Designing a minibinder against peptidyl-tRNA hydrolase

The target, a peptidyl-tRNA hydrolase from Pseudomonadota: MSHDSMTPAGTATARRIIVVYRADLPMMTRAKGEVQFGHAVAGLLHQTDAALFAAYMADGQPKISMEVGSLNDLLRIQAKAFRRGVTAFLVEDAAHTVFDQPTITCIGLGPMTKTDGNSITRGAKMRS

The starting binder, 83 residues long: MPFEGDLHINQNPVEKGTDVKLRATATRDGFSYDWEFKKGQKVEDVEIIARKIGSSEEVPIDEKMKEYLLKKIQELVDNLGLN

The predicted pose of the binder on its target:
Amino acid sequence: MSHDSMTPAGTATARRIIVVYRADLPMMTRAKGEVQFGHAVAGLLHQTDAALFAAYMADGQPKISMEVGSLNDLLRIQAKAFRRGVTAFLVEDAAHTVFDQPTITCIGLGPMTKTDGNSITRGAKMRS
Amino acid sequence: MPFEGDLHINQNPVEKGTDVKLRATATRDGFSYDWEFKKGQKVEDVEIIARKIGSSEEVPIDEKMKEYLLKKIQELVDNLGLN
């Protein structure tokens, strides 16, 4: 469930947040991923200017969960977000019982247009 | 690592026509760490401003955290093609 079905999907102006996870981390629990999604949303919206925030809320605050196969793919997304002027929120999980070293696990993007989202996340897959 | 919480790094759009190439905020364990990276700057010279979240008061930065952040800033600058 990566997208609110009531959002006017398909319009170039509909703003969305996308969180992209690494699919190559088998120790990432579902619960941890849910919490990290929440952190990314809160962090992105905290830095969102009032006009963009109002538009995002008016669009129904669309959110999409996606994944990529590697750290390098996630870092490419970070670079694409930078080049498009889209805010990126990188999460590095602390080394606790799940991971044995600090681990970049996901990146949050936006709020941004569908066009920007498609460009930045090309090659990523919807998270199932 | 001696730090307990996750590290979060926001990178924000920058204004065109300035020498600022990257503006970013990291957060961990109730602290925020703000920096800018400028054209021609070495990462070792980046000034990091630490604050308790919810306060405007600057606080001294933990030296191990500073070393870690400078490493992360270098990785980010490299990934973004800024130096």

The site centers on a target strand that runs from Ala88 to Asp93, flanked by helices bearing His39 and Gln47 on one side and Leu75, Gln78, Ala79 and Phe82 on the other. The binder pairs its first strand with this strand and lays a helix alongside. All structures and outcomes here are computed, not measured, so any claim about binding is a prediction. Each mutant changes one binder residue in the template, the best design up to that point.

Mutant 1. Leu76 to Asn changes a helix residue that rests against the target's Gln78. The mutation is predicted to be harmful. Asparagine only grazes Gln78, and the binder's Asn79 stops packing against the target's Leu75. The polar side chain probably seats the helix less snugly.

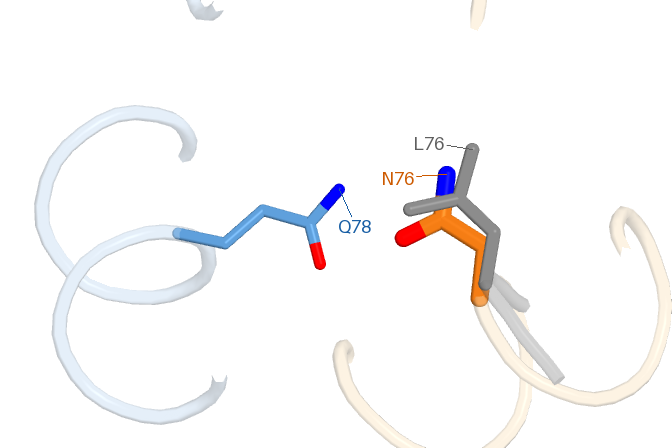
Leu76 to Asn beside the target's Gln78, with the old side chain gray, the new one orange and target residues blue. Throughout, dashed lines are the polar contacts of just the one model drawn; some don't hold up in repeat predictions, and the text doesn't count them.

Mutant 2. Further along the helix, Leu80 lies against the target's Ala79 and Phe82. Changing Leu80 to Val is predicted to be harmless but no improvement, so the template stays. Valine keeps Phe82 and lets go of Ala79, while the binder's Asn10 gains a hydrogen bond to the backbone of the target's Gly43. A smaller nonpolar group seems adequate here.

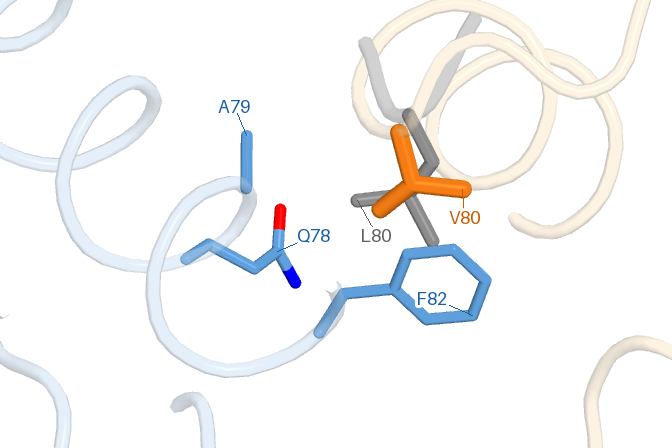
Leu80 to Val, with the target's Gln78, Ala79 and Phe82.

Mutant 3. His8 to Phe alters a residue of the first strand that sits against the target's His39, Phe89 and Val91. This mutant is a better predicted binder and becomes the template. Phenylalanine has the same partners, though the binder's Asp6 no longer packs against the target's Asp93. A larger, less polar ring likely suits this mostly aromatic and aliphatic patch.

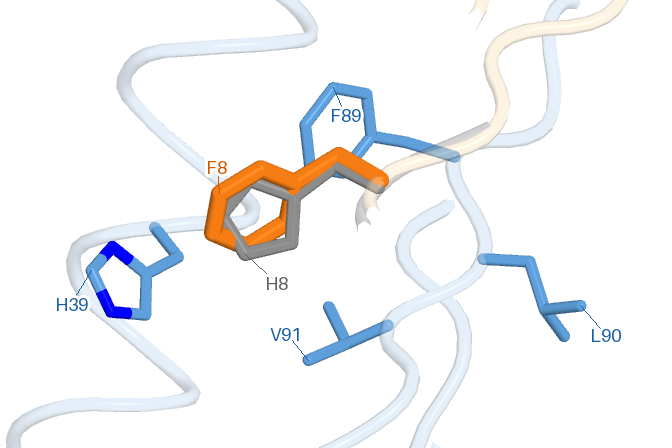
His8 to Phe among the target's His39, Phe89, Leu90 and Val91.

Mutant 4. In the new template, Asn10 hydrogen-bonds to the target's Gln47 and touches both it and Phe89. Mutating Asn10 to Leu is predicted to stabilize the complex, and the change is carried forward with Phe8. Leucine gives up the hydrogen bond but packs against the target's Gln47, Thr87 and Phe89. Covering this surface is apparently worth more than a polar bond that water could also supply.

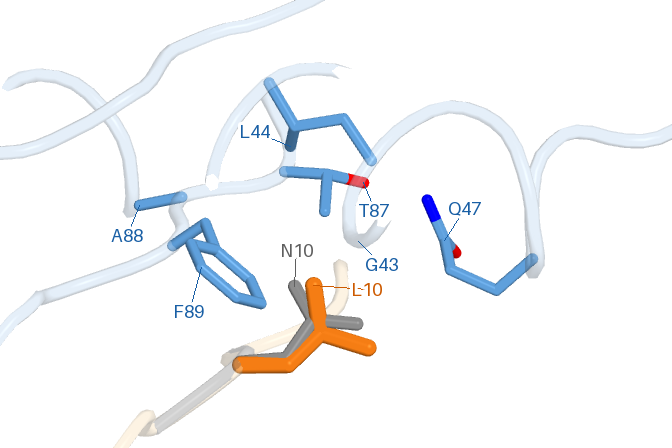
Asn10 to Leu, with the target's Leu44, Gln47, Thr87 and Phe89.

Mutant 5. Asp6 to Lys reverses a charge in the loop before the first strand. The aspartate lies near the target's like-charged Asp93 and hydrogen-bonds to the backbone of its Ala94. The reversal is computed to be unfavorable. Lysine touches the target's His39 and Asp93 but forms no salt bridge, and the Ala94 bond is gone. That bond may outweigh the repulsion.

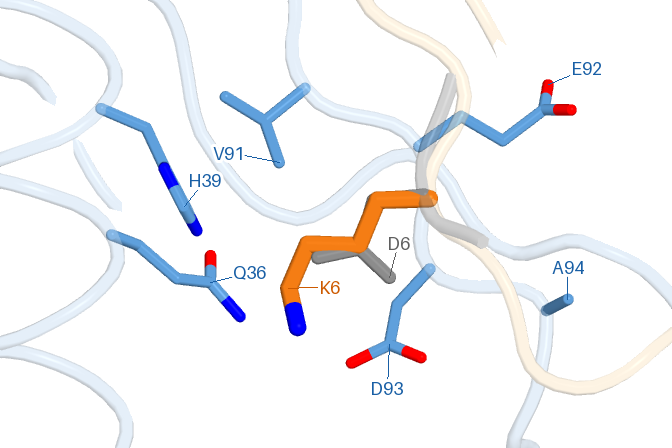
Asp6 to Lys near the target's His39, Asp93 and Ala94.

Mutant 6. Gln11 to Asn shortens a strand residue that hydrogen-bonds to the side chain and backbone of the target's Gln78, and also pairs backbones with its Ala88 and packs against it. The mutation is predicted to be neutral and is not kept. Only the backbone pairing with Ala88 survives, which suggests that the glutamine side chain adds little overall.

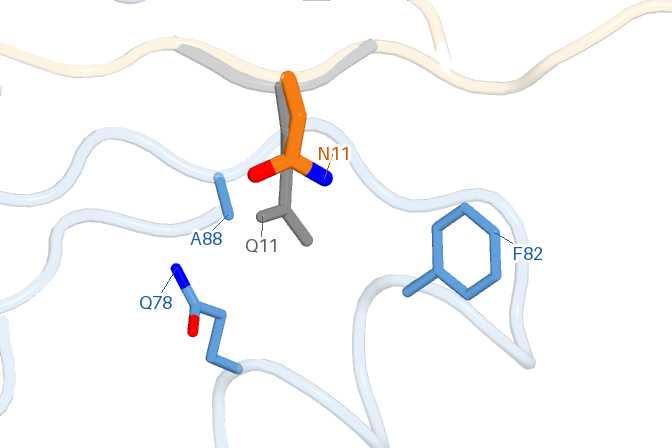
Gln11 to Asn, with the target's Gln78, Phe82 and Ala88.

Mutant 7. The helix residue Lys72 forms a salt bridge with the target's Glu92. Lys72 to Glu is predicted to destabilize the complex severely. No reliable binding arrangement emerges, so new contacts cannot be assigned. Replacing an attractive pair with neighboring negative charges is the likely cause.

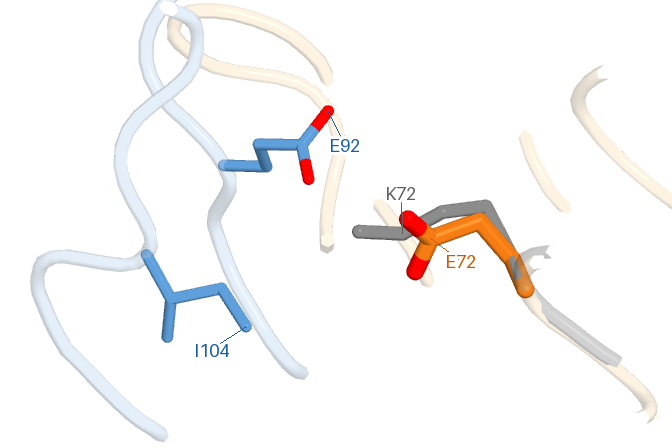
Lys72 to Glu, overlaid on the template's pose, with the target's Glu92 and Ile104.

Mutant 8. Leu7 to Lys changes a strand residue that pairs backbones with the target's Glu92 and packs against it. The result is a much poorer predicted binder. The binder shifts, and lysine meets the target's His39 instead of Glu92. The binder's Asp6 loses its bond to the target's Ala94, and Phe8 parts from His39. Leucine's fit probably helps hold this end of the strand in place.

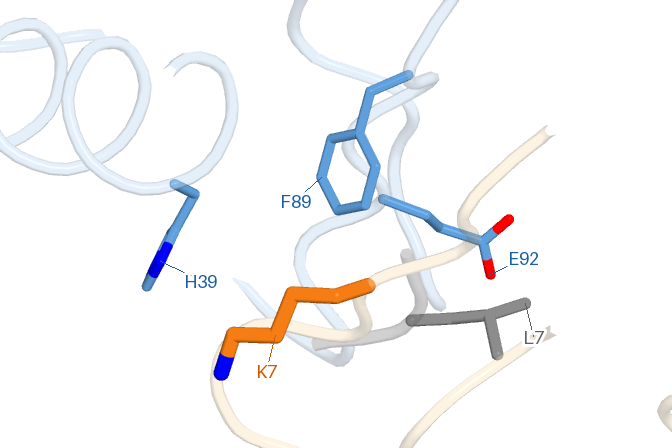
Leu7 to Lys, with the target's His39, Phe89 and Glu92.

Mutant 9. Asp6 to Phe puts an uncharged ring in place of the aspartate that neighbors the target's Asp93 and bonds to its Ala94. This is predicted to be harmful. The ring only brushes the target's Val91 and Glu92. As with lysine, the repulsion goes but so does the Ala94 bond, again suggesting that the bond matters more.

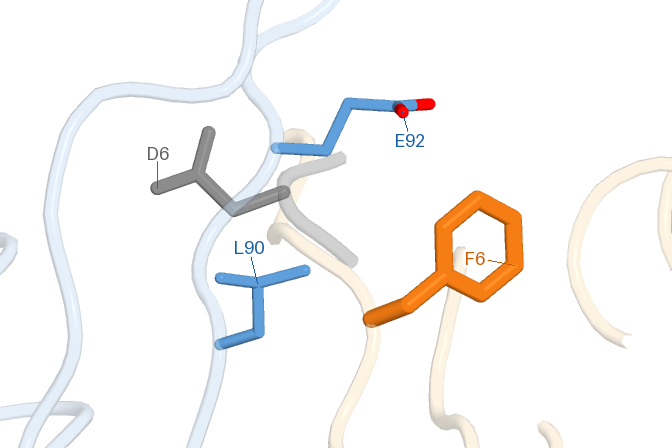
Asp6 to Phe, with the old binder overlaid on the new pose and the target's Leu90 and Glu92 shown.

Mutant 10. In the current template, Leu80 contacts the target's Gln78, Ala79 and Phe82. Leu80 to Thr is computed to be strongly unfavorable. Threonine retains only Ala79, and the binder's Asn79 loses its hydrogen bonds to the target's Leu75 and Gln78. The binder's Ile9 and Tyr68 gain packing on the target's Leu90 and Glu92, without making up the loss. Valine, similar in shape, was tolerated in the earlier template, so the hydroxyl is the likely problem.

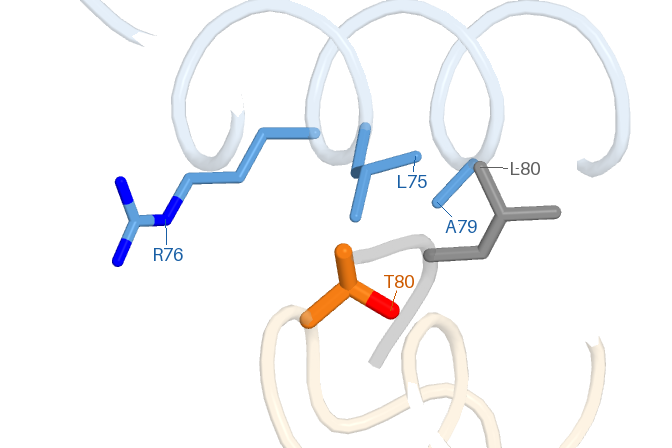
Leu80 to Thr, with the old binder overlaid on the new pose and the target's Leu75, Arg76 and Ala79 shown.

Mutant 11. Gln11 to Asp places a charge where glutamine meets the target's Gln78 and Ala88. The mutation is predicted to be very harmful. Aspartate holds no lasting contact, not even the backbone pairing, and the binder's Leu76 comes away from Gln78. Since asparagine is nearly the same size and was harmless, the cost probably comes from taking a charge out of water.

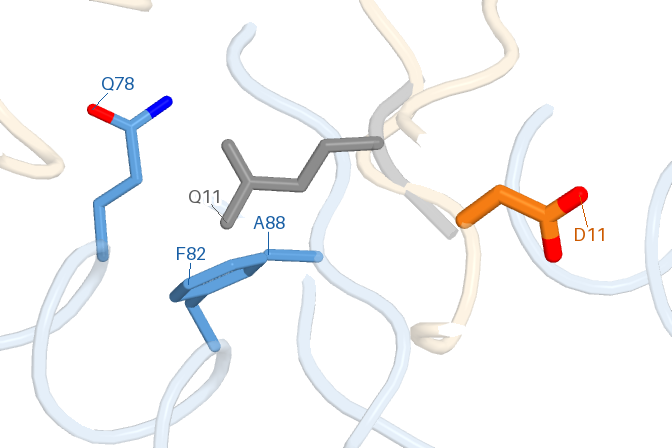
Gln11 to Asp, with the target's Gln78, Phe82 and Ala88.

Mutant 12. Phe8 to Leu removes the ring lying against the target's His39, Phe89 and Val91. It is predicted to destabilize the complex greatly. Leucine keeps Phe89 and Val91 but misses His39, while the binder's Asp6 regains contact with the target's Asp93. Being nonpolar seems insufficient at this position.

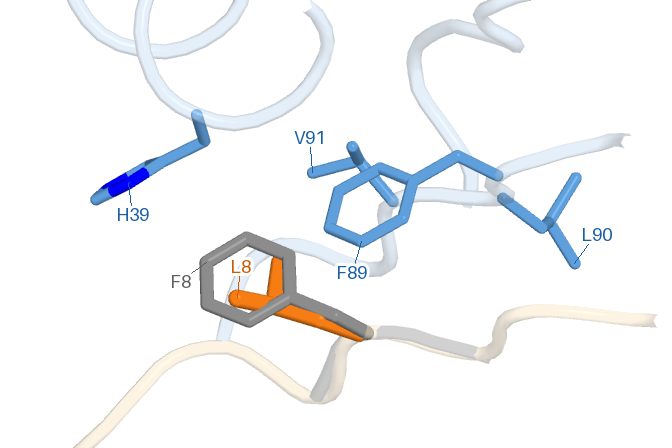
Phe8 to Leu among the target's His39, Phe89, Leu90 and Val91.

Mutant 13. Leu80 to Trp enlarges the side chain facing the target's Gln78, Ala79 and Phe82. This mutant is a far poorer predicted binder, and the model cannot place it on the target with confidence. The indole is presumably too bulky for a space that accepts leucine or valine.

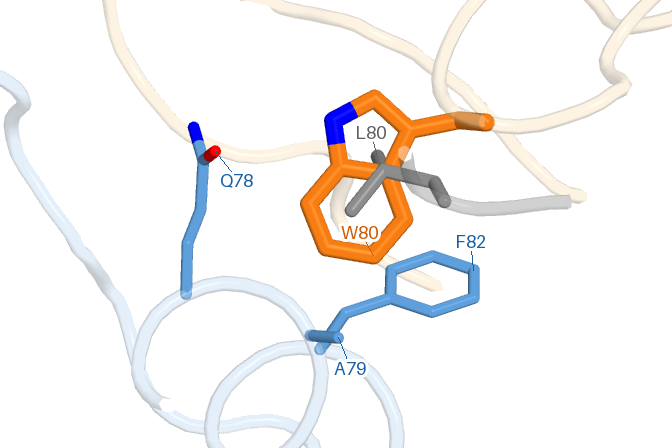
Leu80 to Trp, with the target's Gln78, Ala79 and Phe82.

Mutant 14. Leu7 to Ile swaps the leucine against the target's Glu92 for its isomer. The swap is computed to be highly unfavorable. Backbone pairing persists, but the packing on Glu92 is lost, as is the bond from the binder's Gln11 to the backbone of the target's Gln78. Lysine also lost that packing, so leucine's shape may matter, though the contacts hardly explain so large an effect.

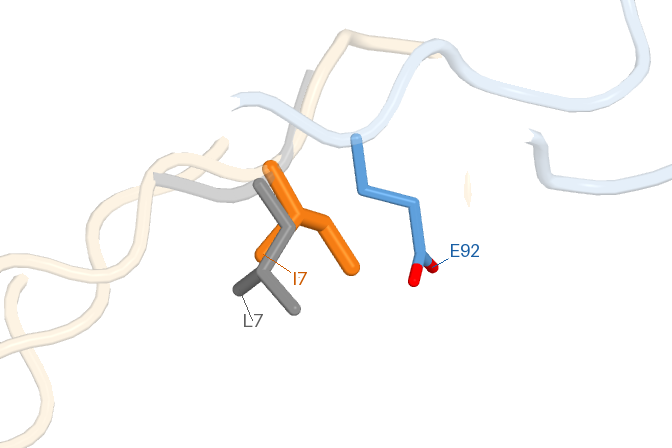
Leu7 to Ile beside the target's Glu92.

Mutant 15. Phe8 to Ile sets a beta-branched side chain where the ring meets the target's His39, Phe89 and Val91. The change is predicted to be very harmful. Isoleucine reaches His39 and Phe89 but not Val91. Histidine and phenylalanine span the whole patch while leucine and isoleucine each miss an edge, which points to a need for a broad, flat ring.

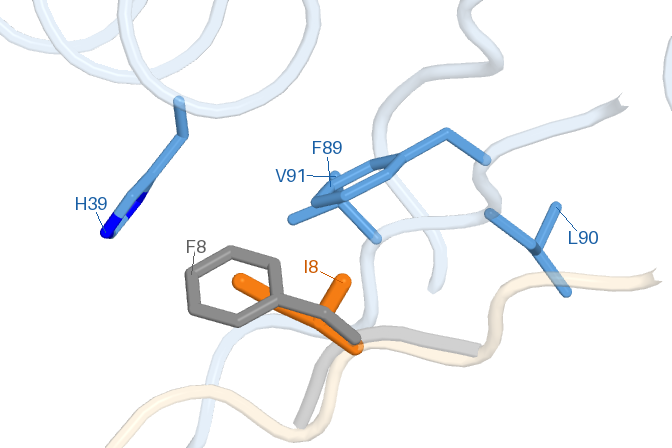
Phe8 to Ile among the target's His39, Phe89, Leu90 and Val91.

Mutant 16. The binder's Leu82, in the loop after the helix, rests on the target's Phe82. Leu82 to Lys is predicted to destabilize the complex sharply. Lysine finds no stable partner. The binder's Leu22 also leaves Phe82, which its Gln11 and Val14 now touch, and contacts with the target's Leu75 and Ala88 are lost. A charge probably disrupts the nonpolar cluster around this ring.

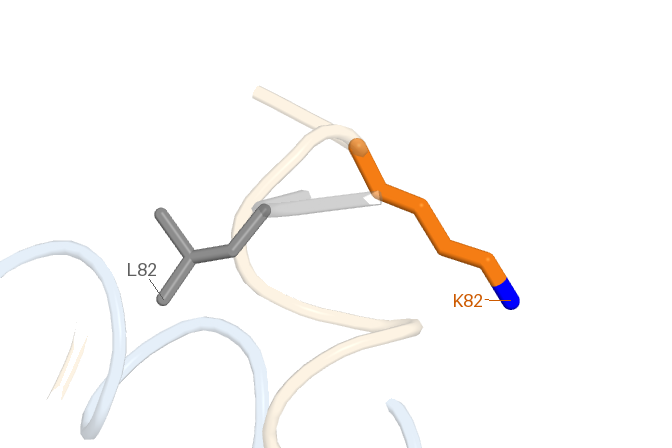
Leu82 to Lys, with the old binder overlaid on the new pose and no target residue near enough to show.

Mutant 17. Lys21 to Val changes a residue of the second strand that only skims the target's Phe82. The mutation is predicted to be harmless, with no clear gain, and is not adopted. Valine likewise skims the ring, and the binder's Asp6 picks up contact with the target's Asp93. The position appears too peripheral to matter much.

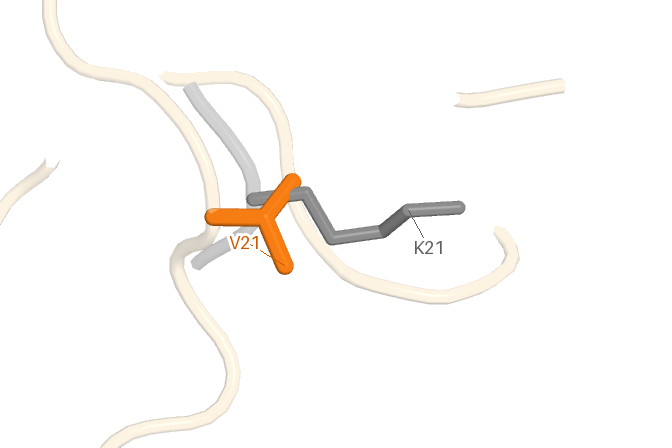
Lys21 to Val, with no target residue near enough to show.

Mutant 18. Gln11 to Ile replaces the amide that bonds to the target's Gln78 and lies against its Ala88. This is computed to be favorable, and the mutant becomes the template. Isoleucine keeps only the backbone pairing with Ala88. The binder's Pro13 gains contact with the target's Val86, while Leu76 loses Gln78. The contacts do not fully explain the gain, but an uncharged, beta-branched residue may steady the strand.

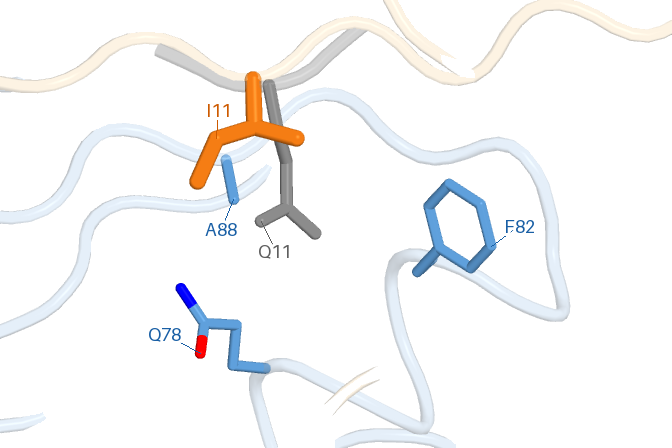
Gln11 to Ile, with the target's Gln78, Phe82 and Ala88.

The best design combines His8 to Phe, Asn10 to Leu and Gln11 to Ile. It is a far better predicted binder than the start, and its interface is modeled with confidence.

Its sequence: MPFEGDLFILINPVEKGTDVKLRATATRDGFSYDWEFKKGQKVEDVEIIARKIGSSEEVPIDEKMKEYLLKKIQELVDNLGLN

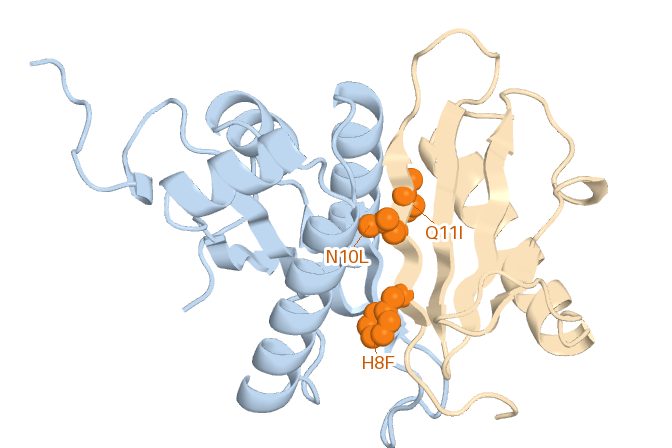
The final complex, with the target pale blue, the binder pale orange and the side chains that differ from the start as orange spheres.

The predictions favor a binder whose strand pairs through positions 7, 9 and 11 with the target's Glu92, Leu90 and Ala88. Along that strand they favor leucine at 7, phenylalanine at 8 against the target's His39, Phe89 and Val91, leucine at 10 against its Leu44, Gln47, Thr87 and Phe89, and isoleucine at 11. Around the target's Phe82 they favor nonpolar residues of moderate size, as at binder positions 80 and 82. The polar contacts to preserve are Lys72 with the target's Glu92 and Asp6 with the backbone of its Ala94.

The predictions argue against a negative charge at binder position 11 or 72, lysine at 6, 7 or 82, phenylalanine at 6, asparagine at 76, and threonine or tryptophan at 80. Nonpolar residues are not interchangeable either: isoleucine at 7, and leucine or isoleucine at 8, all carry a large predicted cost.